Student: The target is a DUF3718 domain-containing protein from an unclassified Catenovulum: MKNKFLFASSLFVACLSVNSAQANELGVTICKSVMNNDKHGLRLALRSGGFKLRSLYKDLRCNDKSLIQLALESSANDVGSYIVSKVSKSTLKDVDDLGWAESNGHSASPIVAELKDRVN

The starting minibinder is: QSEEDEKLFEKIVREVEALMNGESDDPKGAVELLKKMKNKKLALAIADEMEEELAKKGISEEIIDAFENAGVEIEDEINQ

The two are predicted to dock like this:
């Protein structure tokens, strides 16, 4: 079940600043690209914002999930594999997406296999 | 140390200029030179800067991706 993503962040914060409105839209595009298994859309969004995935990954959350956790929930295997390859081993260990995935029923995911290969 | 890295940097710049000018389409030489630098934090900063400049120039995604991958590898080495 997906559907609680829209409204908590719709706290019309957009009325608070111009740059916040743009940042919100970019963040939404990133999250939607991951949910839709859209690697190309993800790359374009990151570039348009001037971000490197390696630098952004540790702190970015989509509905309180990391981008890999979101990819796991969405079965977005192409984008999930891409993200695993672009994030440093230490960051992946610190966020511990592997532990999260195993605790949340994703142990059979190909993304988990790639996480294991990456961090071990 | 510093002199070796300076020589590597000069070669990297020439390789990246060739990529920017369309004289080369192969980023492997520049990436390997980056990985040889002794100052890994400097190498990472250079890799990130070259990726940004190539992206601004509209160079192919494959070439940009090679520099992004180099940055990941260098950061992994720093954090070993």
């Amino acid at each position: 079940m997906k559907n609680k993503f829209l409204f908590a962040s719709s706290l019309f914060v957009a009325c608070l600043s111009v740059n916040s409105a743009q940042a919100n839209e970019l963040g939404v595009t990133i999250c939607k690209s991951v949910m839709n298994n859209d690697k190309h859309g993800l790359r374009l969004a990151l570039r348009s914002g001037g971000f490197k995935l390696r630098s952004l990954y540790k702190d970015l959350r989509c509905n309180d999930k990391s981008l890999i956790q979101l990819a796991l929930e969405s079965s977005a295997n192409d984008v999930g594999s891409y993200i695993v390859s672009k994030v440093s081993k230490s960051t992946l260990k610190d966020v511990d997406d592997l532990g999260w995935a195993e605790s949340n029923g994703h142990s059979a995911s190909p993304i988990v296999a790639e996480l294991k290969d990456r961090v071990n | 140390q510093s002199e070796e890295d300076e020589k590597l940097f000069e070669k990297i710049v020439r390789e990246v200029e060739a990529l920017m000018n369309g004289e080369s389409d192969d980023p492997k030489g520049a990436v390997e030179l980056l990985k040889k630098m002794k100052n890994k934090k400097l190498a990472l900063a250079i890799a990130d800067e070259m990726e940004e400049e190539l992206a601004k120039k509209g160079i192919s995604e494959e070439i940009i991706d090679a520099f992004e991958n180099a940055g990941v590898e260098i950061e992994d080495e720093i954090n070993q």

Where do they meet?

Tutor: Binder helices 3 and 4, rich in acidic residues, face a basic target surface: Arg43, Arg47, Lys52, Arg54, Lys86, Lys89 and Arg118. All structures and outcomes here are computed predictions, untested by experiment. Each step makes substitutions in the running best binder, initially the starting design.

Student: What about aspartate in place of Glu51, isoleucine in place of Val72 and serine in place of Asp76?

Tutor: Predicted affinity is much lower, and no reliable pose emerges. Serine lacks the charge that pairs Asp76 with target Arg118, which may contribute.

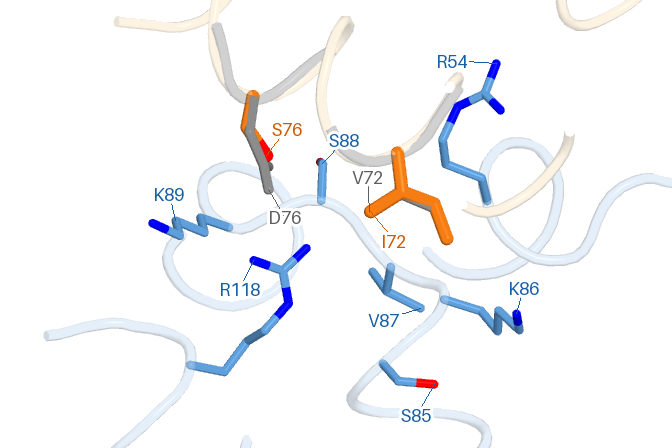
Ile72 and Ser76 overlaid on the earlier pose near target Lys86, Lys89 and Arg118, with old side chains gray, new ones orange and target residues blue. Dashes in these pictures mark polar contacts in a single prediction; a bond that most other predictions lack is treated as absent in the text.

Student: Aspartate in place of Glu51, arginine in place of Ala55 and lysine in place of Glu75?

Tutor: This is expected to be a much weaker binder. Asp51 still pairs with target Lys52, but Lys75 loses the salt bridge to target Arg54 and Arg55 approaches target Arg47, suggesting charge repulsion.

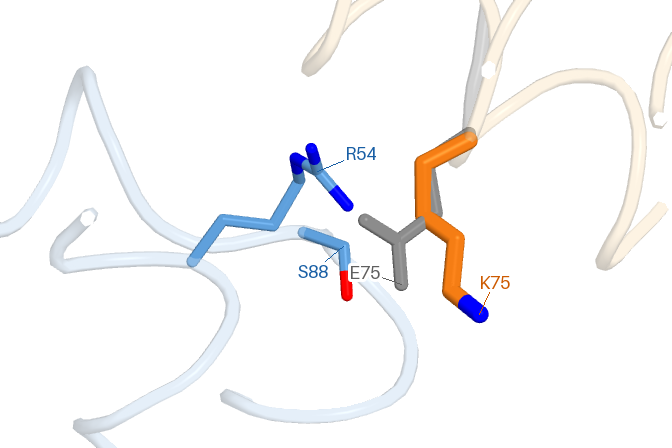
Lysine in place of Glu75, beside target Arg54 and Ser88.

Student: Aspartate in place of Leu44, glutamine in place of Asn69 and aspartate in place of Val72?

Tutor: They are predicted to impair binding severely, leaving the pose uncertain. Asn69 hydrogen-bonds to target Lys86 and Val72 rests against it, so both contacts may suffer.

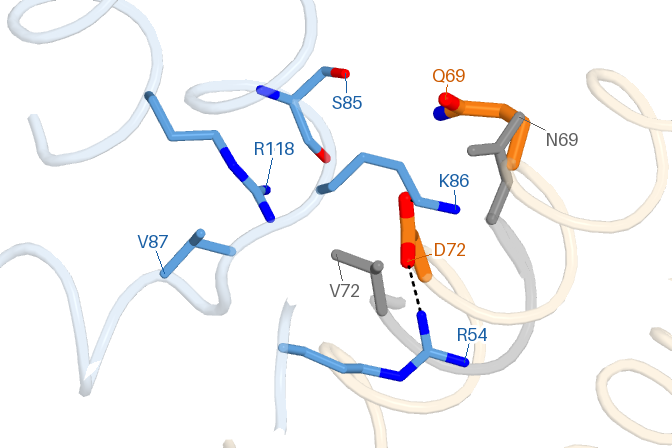
The new Asp72 and Gln69, with target Arg54 and Lys86.

Student: Glutamate in place of Asp65 and aspartate in place of Asn79?

Tutor: Predicted affinity is about unchanged, so neither is kept. Asp79 retains the hydrogen bond to target Ser90, while Glu65 pairs with target Lys86 but no longer Arg43.

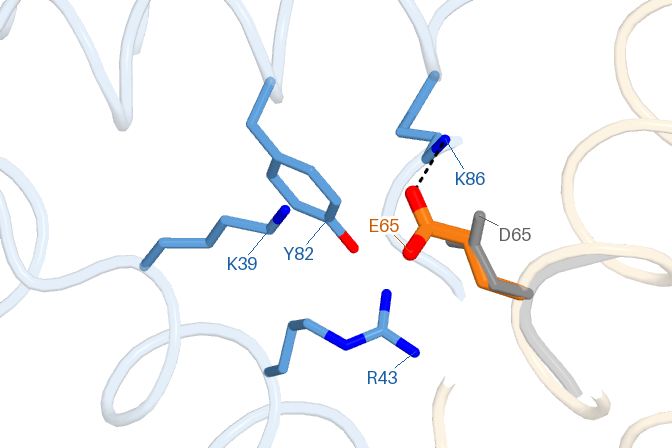
Glutamate in place of Asp65, near target Arg43 and Lys86.

Student: Histidine in place of Glu51, tyrosine in place of Lys57 and leucine in place of Glu61?

Tutor: Together they are predicted to strengthen binding, giving a new running best. In a shifted pose, position 61 trades salt bridges for packing against target Arg43, Leu44 and Arg47; arginine's hydrocarbon stem can suit a nonpolar neighbor. His51 touches target Lys52 without the former salt bridge, and Tyr57 makes no lasting contact. No substitution can be credited alone.

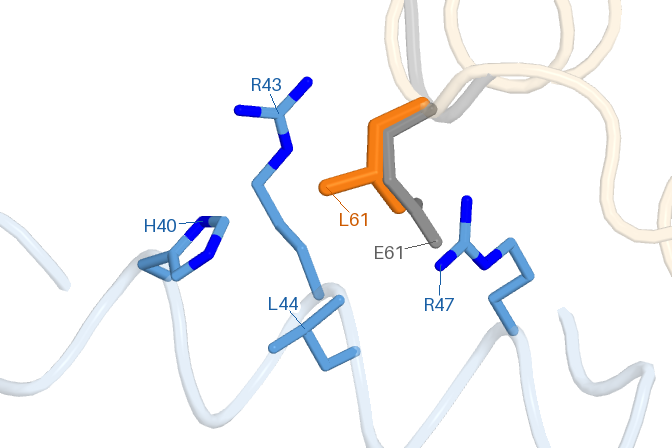
Leucine in place of Glu61, overlaid in the new pose near target Arg43, Leu44 and Arg47.

Student: Threonine in place of Ile64 and proline in place of Asp76?

Tutor: Predicted affinity is far lower, with no dependable pose. Proline may distort helix 4 and cannot pair with target Arg118, while threonine offers target Arg47 less nonpolar surface.

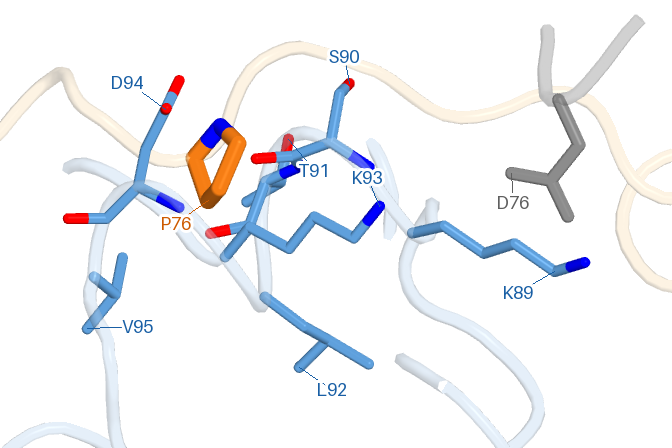
Proline in place of Asp76, overlaid on the earlier pose near target Lys89 and Ser90.

Student: Serine in place of Glu52 and alanine in place of Leu61?

Tutor: These are predicted to weaken binding. The salt bridge to target Lys52 becomes a hydrogen bond, and alanine merely grazes target Arg43, apparently too short to cover leucine's patch.

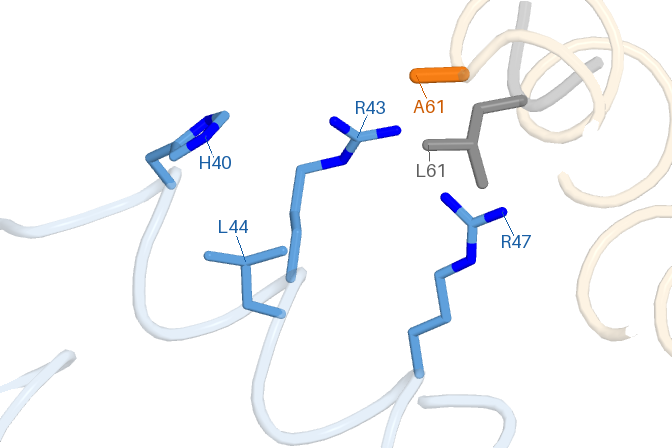
Alanine in place of Leu61, near target Arg43, Leu44 and Arg47.

Student: Glutamate in place of Asp48 and aspartate in place of Glu68?

Tutor: A much weaker binder is expected. The pose moves, and although Glu48 retains its partners, the shorter Asp68 loses the hydrogen bond to target Leu53's backbone. Charge is conserved, so reach may matter.

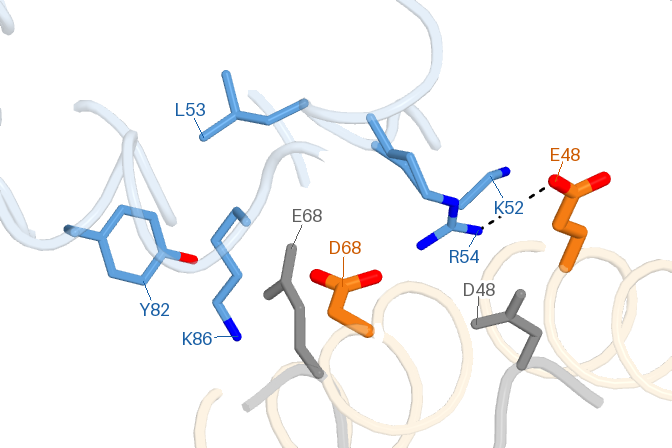
The new Asp68 and Glu48, near target Lys52, Leu53 and Arg54.

Student: Tyrosine in place of Gly71 and leucine in place of Glu75?

Tutor: Predicted affinity is much lower. Tyrosine lies against target Arg54, but leucine forfeits the salt bridge there and the hydrogen bond to target Ser88. Packing alone seems insufficient here.

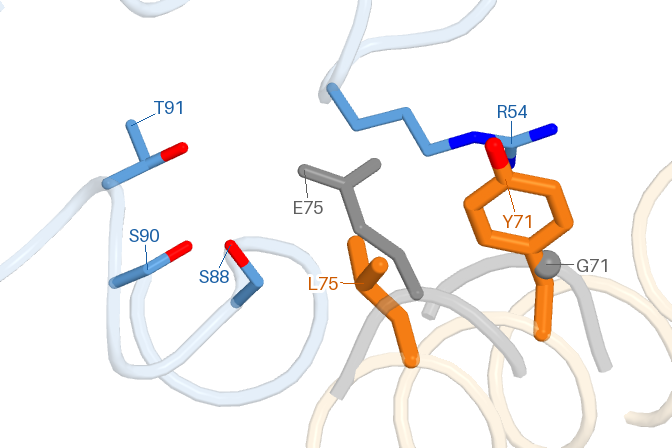
The new Leu75 and Tyr71, near target Arg54 and Ser88.

Student: Tyrosine in place of Leu44 and leucine in place of Ile64?

Tutor: The pair is predicted to weaken binding greatly. Tyr44 adds a hydrogen bond to target Arg54, though Glu75 stops packing there, and Leu64 still meets target Arg47. These contacts don't explain so large a loss.

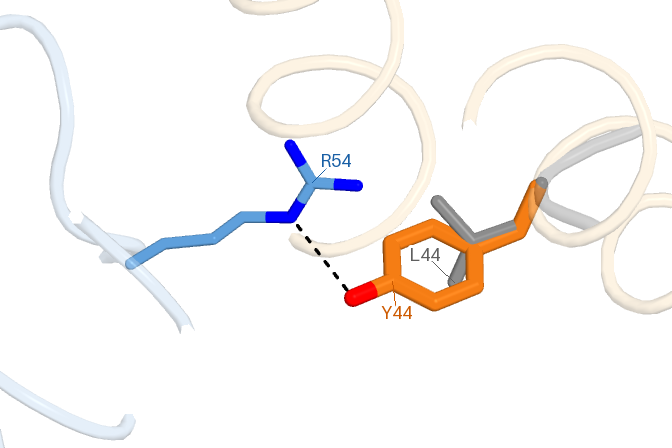
Tyrosine in place of binder Leu44, overlaid in the new pose beside target Arg54.

Student: Lysine in place of Tyr57, glutamate in place of Leu61 and glutamate in place of Asp76?

Tutor: This is expected to be a far weaker binder. Glu61 pairs with target Arg43, but the pose shifts and binder positions 59, 61 and 64 release target Arg47. Glu76 also loses the hydrogen bond to target Lys89's backbone.

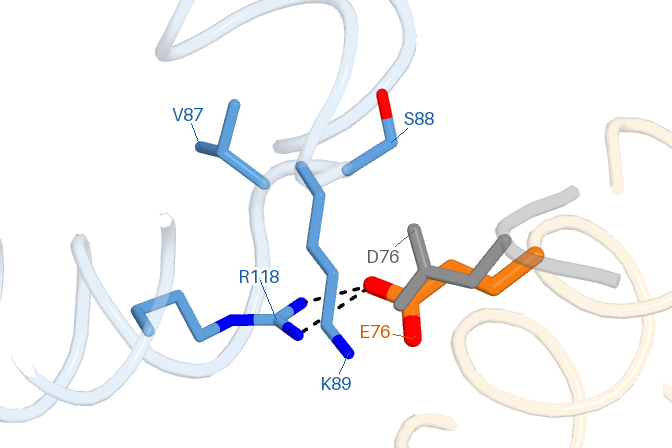
Glutamate in place of Asp76, near target Lys89 and Arg118.

Student: Glutamate in place of His51 and aspartate in place of Glu75?

Tutor: They are predicted to impair binding sharply. Glu51 still touches target Lys52. Asp75 pairs with target Arg54 but loses Ser88, perhaps through shorter reach, and the shifted binder's Asn79 leaves target Ser90.

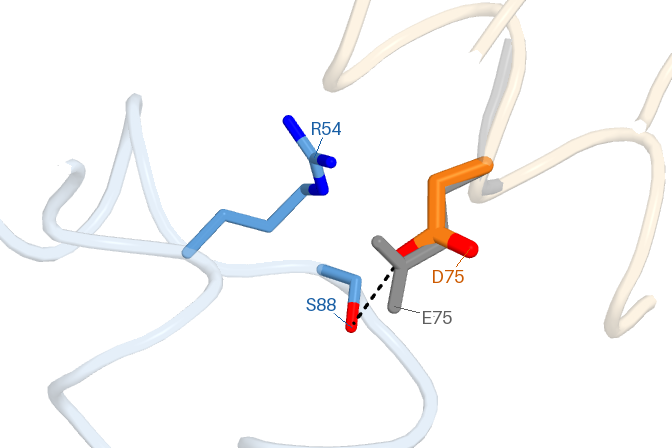
Aspartate in place of Glu75, overlaid in the new pose near target Arg54 and Ser88.

Student: Phenylalanine in place of Leu61 and glutamine in place of Glu75?

Tutor: Predicted affinity is lower. Gln75 swaps the salt bridge with target Arg54 for a hydrogen bond. Phenylalanine covers leucine's patch, but the pose shifts and Ile64 leaves target Arg47, possibly because of the ring's bulk.

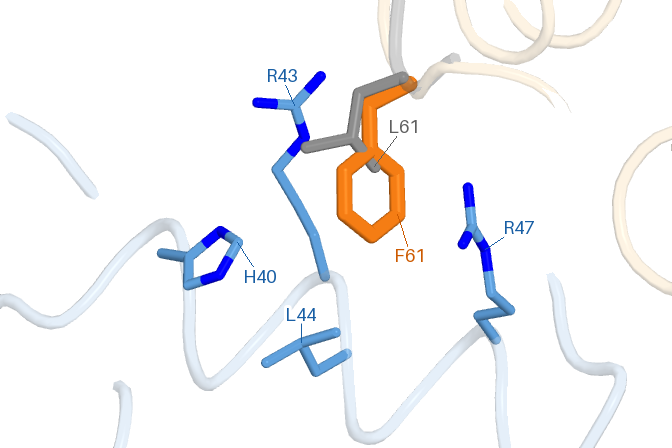
Phenylalanine in place of Leu61, overlaid in the new pose near target Arg43, Leu44 and Arg47.

Student: Histidine in place of Glu52, serine in place of Glu68 and glutamate in place of Val72?

Tutor: Predicted affinity is far lower, and the binder cannot be placed with confidence. The acids that engage target Lys52 and Leu53's backbone are gone, and glutamate may fit poorly where Val72 nestles against target Arg54 and Lys86.

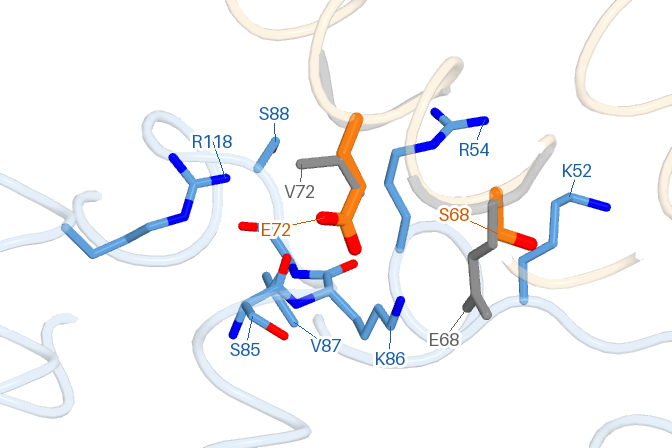
Glu72 and Ser68 overlaid on the earlier pose near target Lys52, Arg54 and Lys86.

Student: Valine in place of Ile59 and glutamine in place of Glu75?

Tutor: This is expected to be a stronger binder, and becomes the running best. Val59, in a loop, preserves the backbone hydrogen bond to target Arg47, and Gln75 again exchanges its salt bridge for a hydrogen bond. The contacts leave the gain unexplained, but glutamine's two outcomes suggest its accompanying substitution matters.

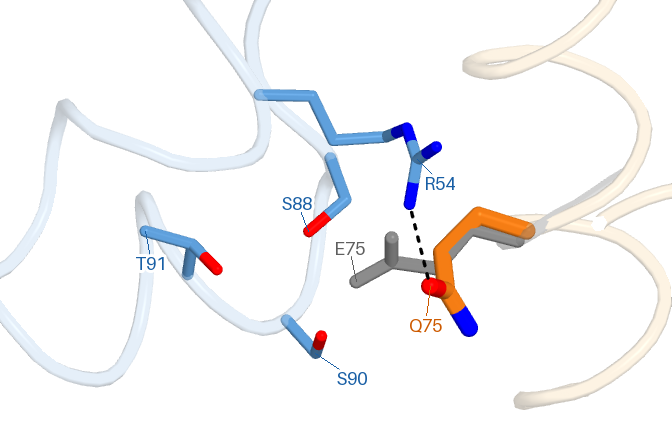
Glutamine in place of Glu75, near target Arg54 and Ser88.

Student: Valine in place of Met20, valine in place of Ile46 and leucine in place of Val59?

Tutor: These are predicted to impair binding. Positions 20 and 46 have no lasting target contact before or after, and Leu59 keeps the backbone hydrogen bond to target Arg47. The interface offers no clear cause; packing within the binder may change.

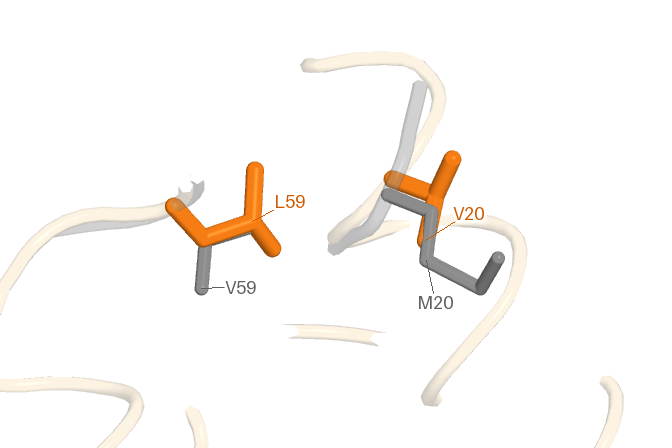
The new Leu59 and Val20, overlaid in the new pose with no target residue close enough to show.

Student: Aspartate in place of Glu52, lysine in place of Gly58 and glutamate in place of Asp65?

Tutor: Predicted affinity is much the same, so the running best stands. Asp52 keeps the salt bridge to target Lys52, and Lys58, like glycine, only brushes target Arg47. Glu65 adds a salt bridge to target Arg43, without evident net benefit.

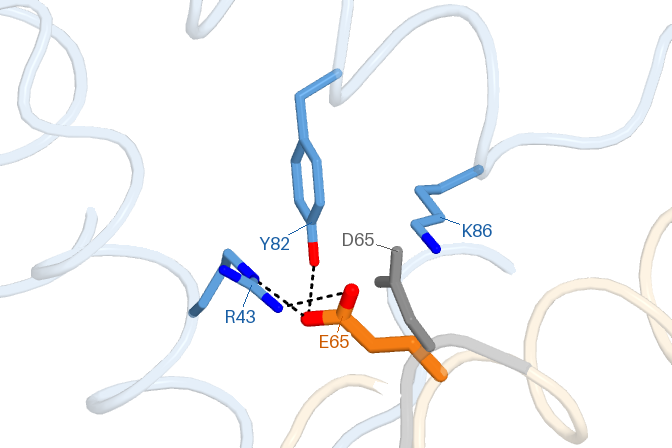
Glutamate in place of Asp65, near target Arg43, Tyr82 and Lys86.

Student: Aspartate in place of Asn39 and leucine in place of Val59?

Tutor: A much weaker binder is expected. Loop position 39 still forms no stable target contact, and Leu59 retains the bond to target Arg47, so the contacts don't account for it. Both steps with Leu59 fare badly, hinting that this loop prefers a beta-branched residue, though neither isolates it.

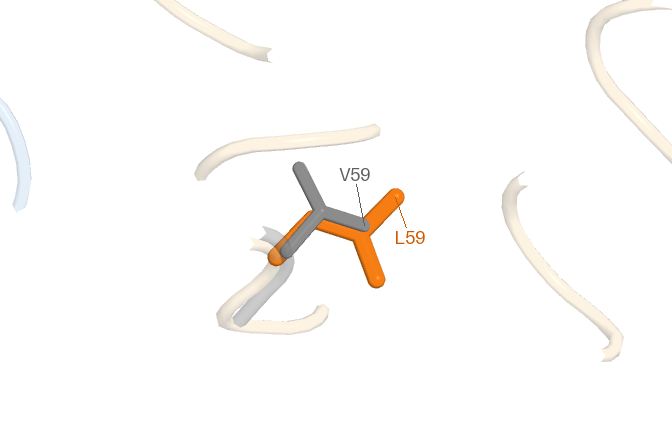
Leucine in place of Val59, overlaid in the new pose with no target residue close enough to show.

Student: Glutamate in place of Asp65 and aspartate in place of Glu68?

Tutor: They are predicted to weaken binding greatly. Glu65 moves its salt bridge from target Lys86 to Arg43, while Asp68 loses target Leu53 and Lys86 and settles against Lys52. Gln75's hydrogen bond to target Arg54 also disappears. Glu65 is tolerated in other steps, so Asp68 is the likelier cause.

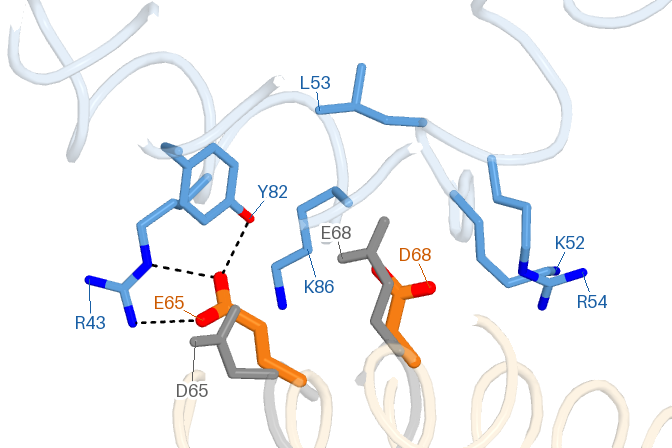
The new Glu65 and Asp68, near target Arg43, Lys52, Leu53, Tyr82 and Lys86.

Student: Which design is best overall?

Tutor: The one carrying His51, Tyr57, Val59, Leu61 and Gln75, whose predicted affinity is higher than the starting design's: QSEEDEKLFEKIVREVEALMNGESDDPKGAVELLKKMKNKKLALAIADEMHEELAKYGVSLEIIDAFENAGVEIQDEINQ

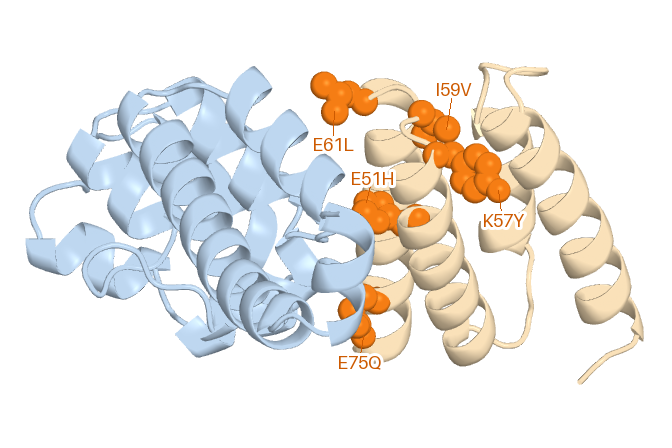
The whole final complex, with the target pale blue, the binder pale orange and side chains that differ from the start as orange spheres.

Student: So what does this target want from a binder?

Tutor: The predictions favor acids of suitable length at particular binder positions: Asp48 for target Arg54, Glu68 for target Leu53's backbone, and Asp76 for target Lys89 and Arg118. Either acid seems acceptable at 52 and 65.

They also favor medium-sized nonpolar side chains against the target's arginines and lysines: binder Leu61 and Ile64 around target Arg47, and binder Leu44 and Val72 around target Arg54. Position 75 appears to suit a long polar partner for target Arg54, glutamine or glutamate, and loop position 59 suits valine or isoleucine.

Designs fare worse with positive charge at 55 and 75, aspartate at 68, acids at 72, proline at 76, leucine at 59, or a tiny, bulky or charged residue at 61. Because the substitutions come in groups, each of these preferences remains an inference.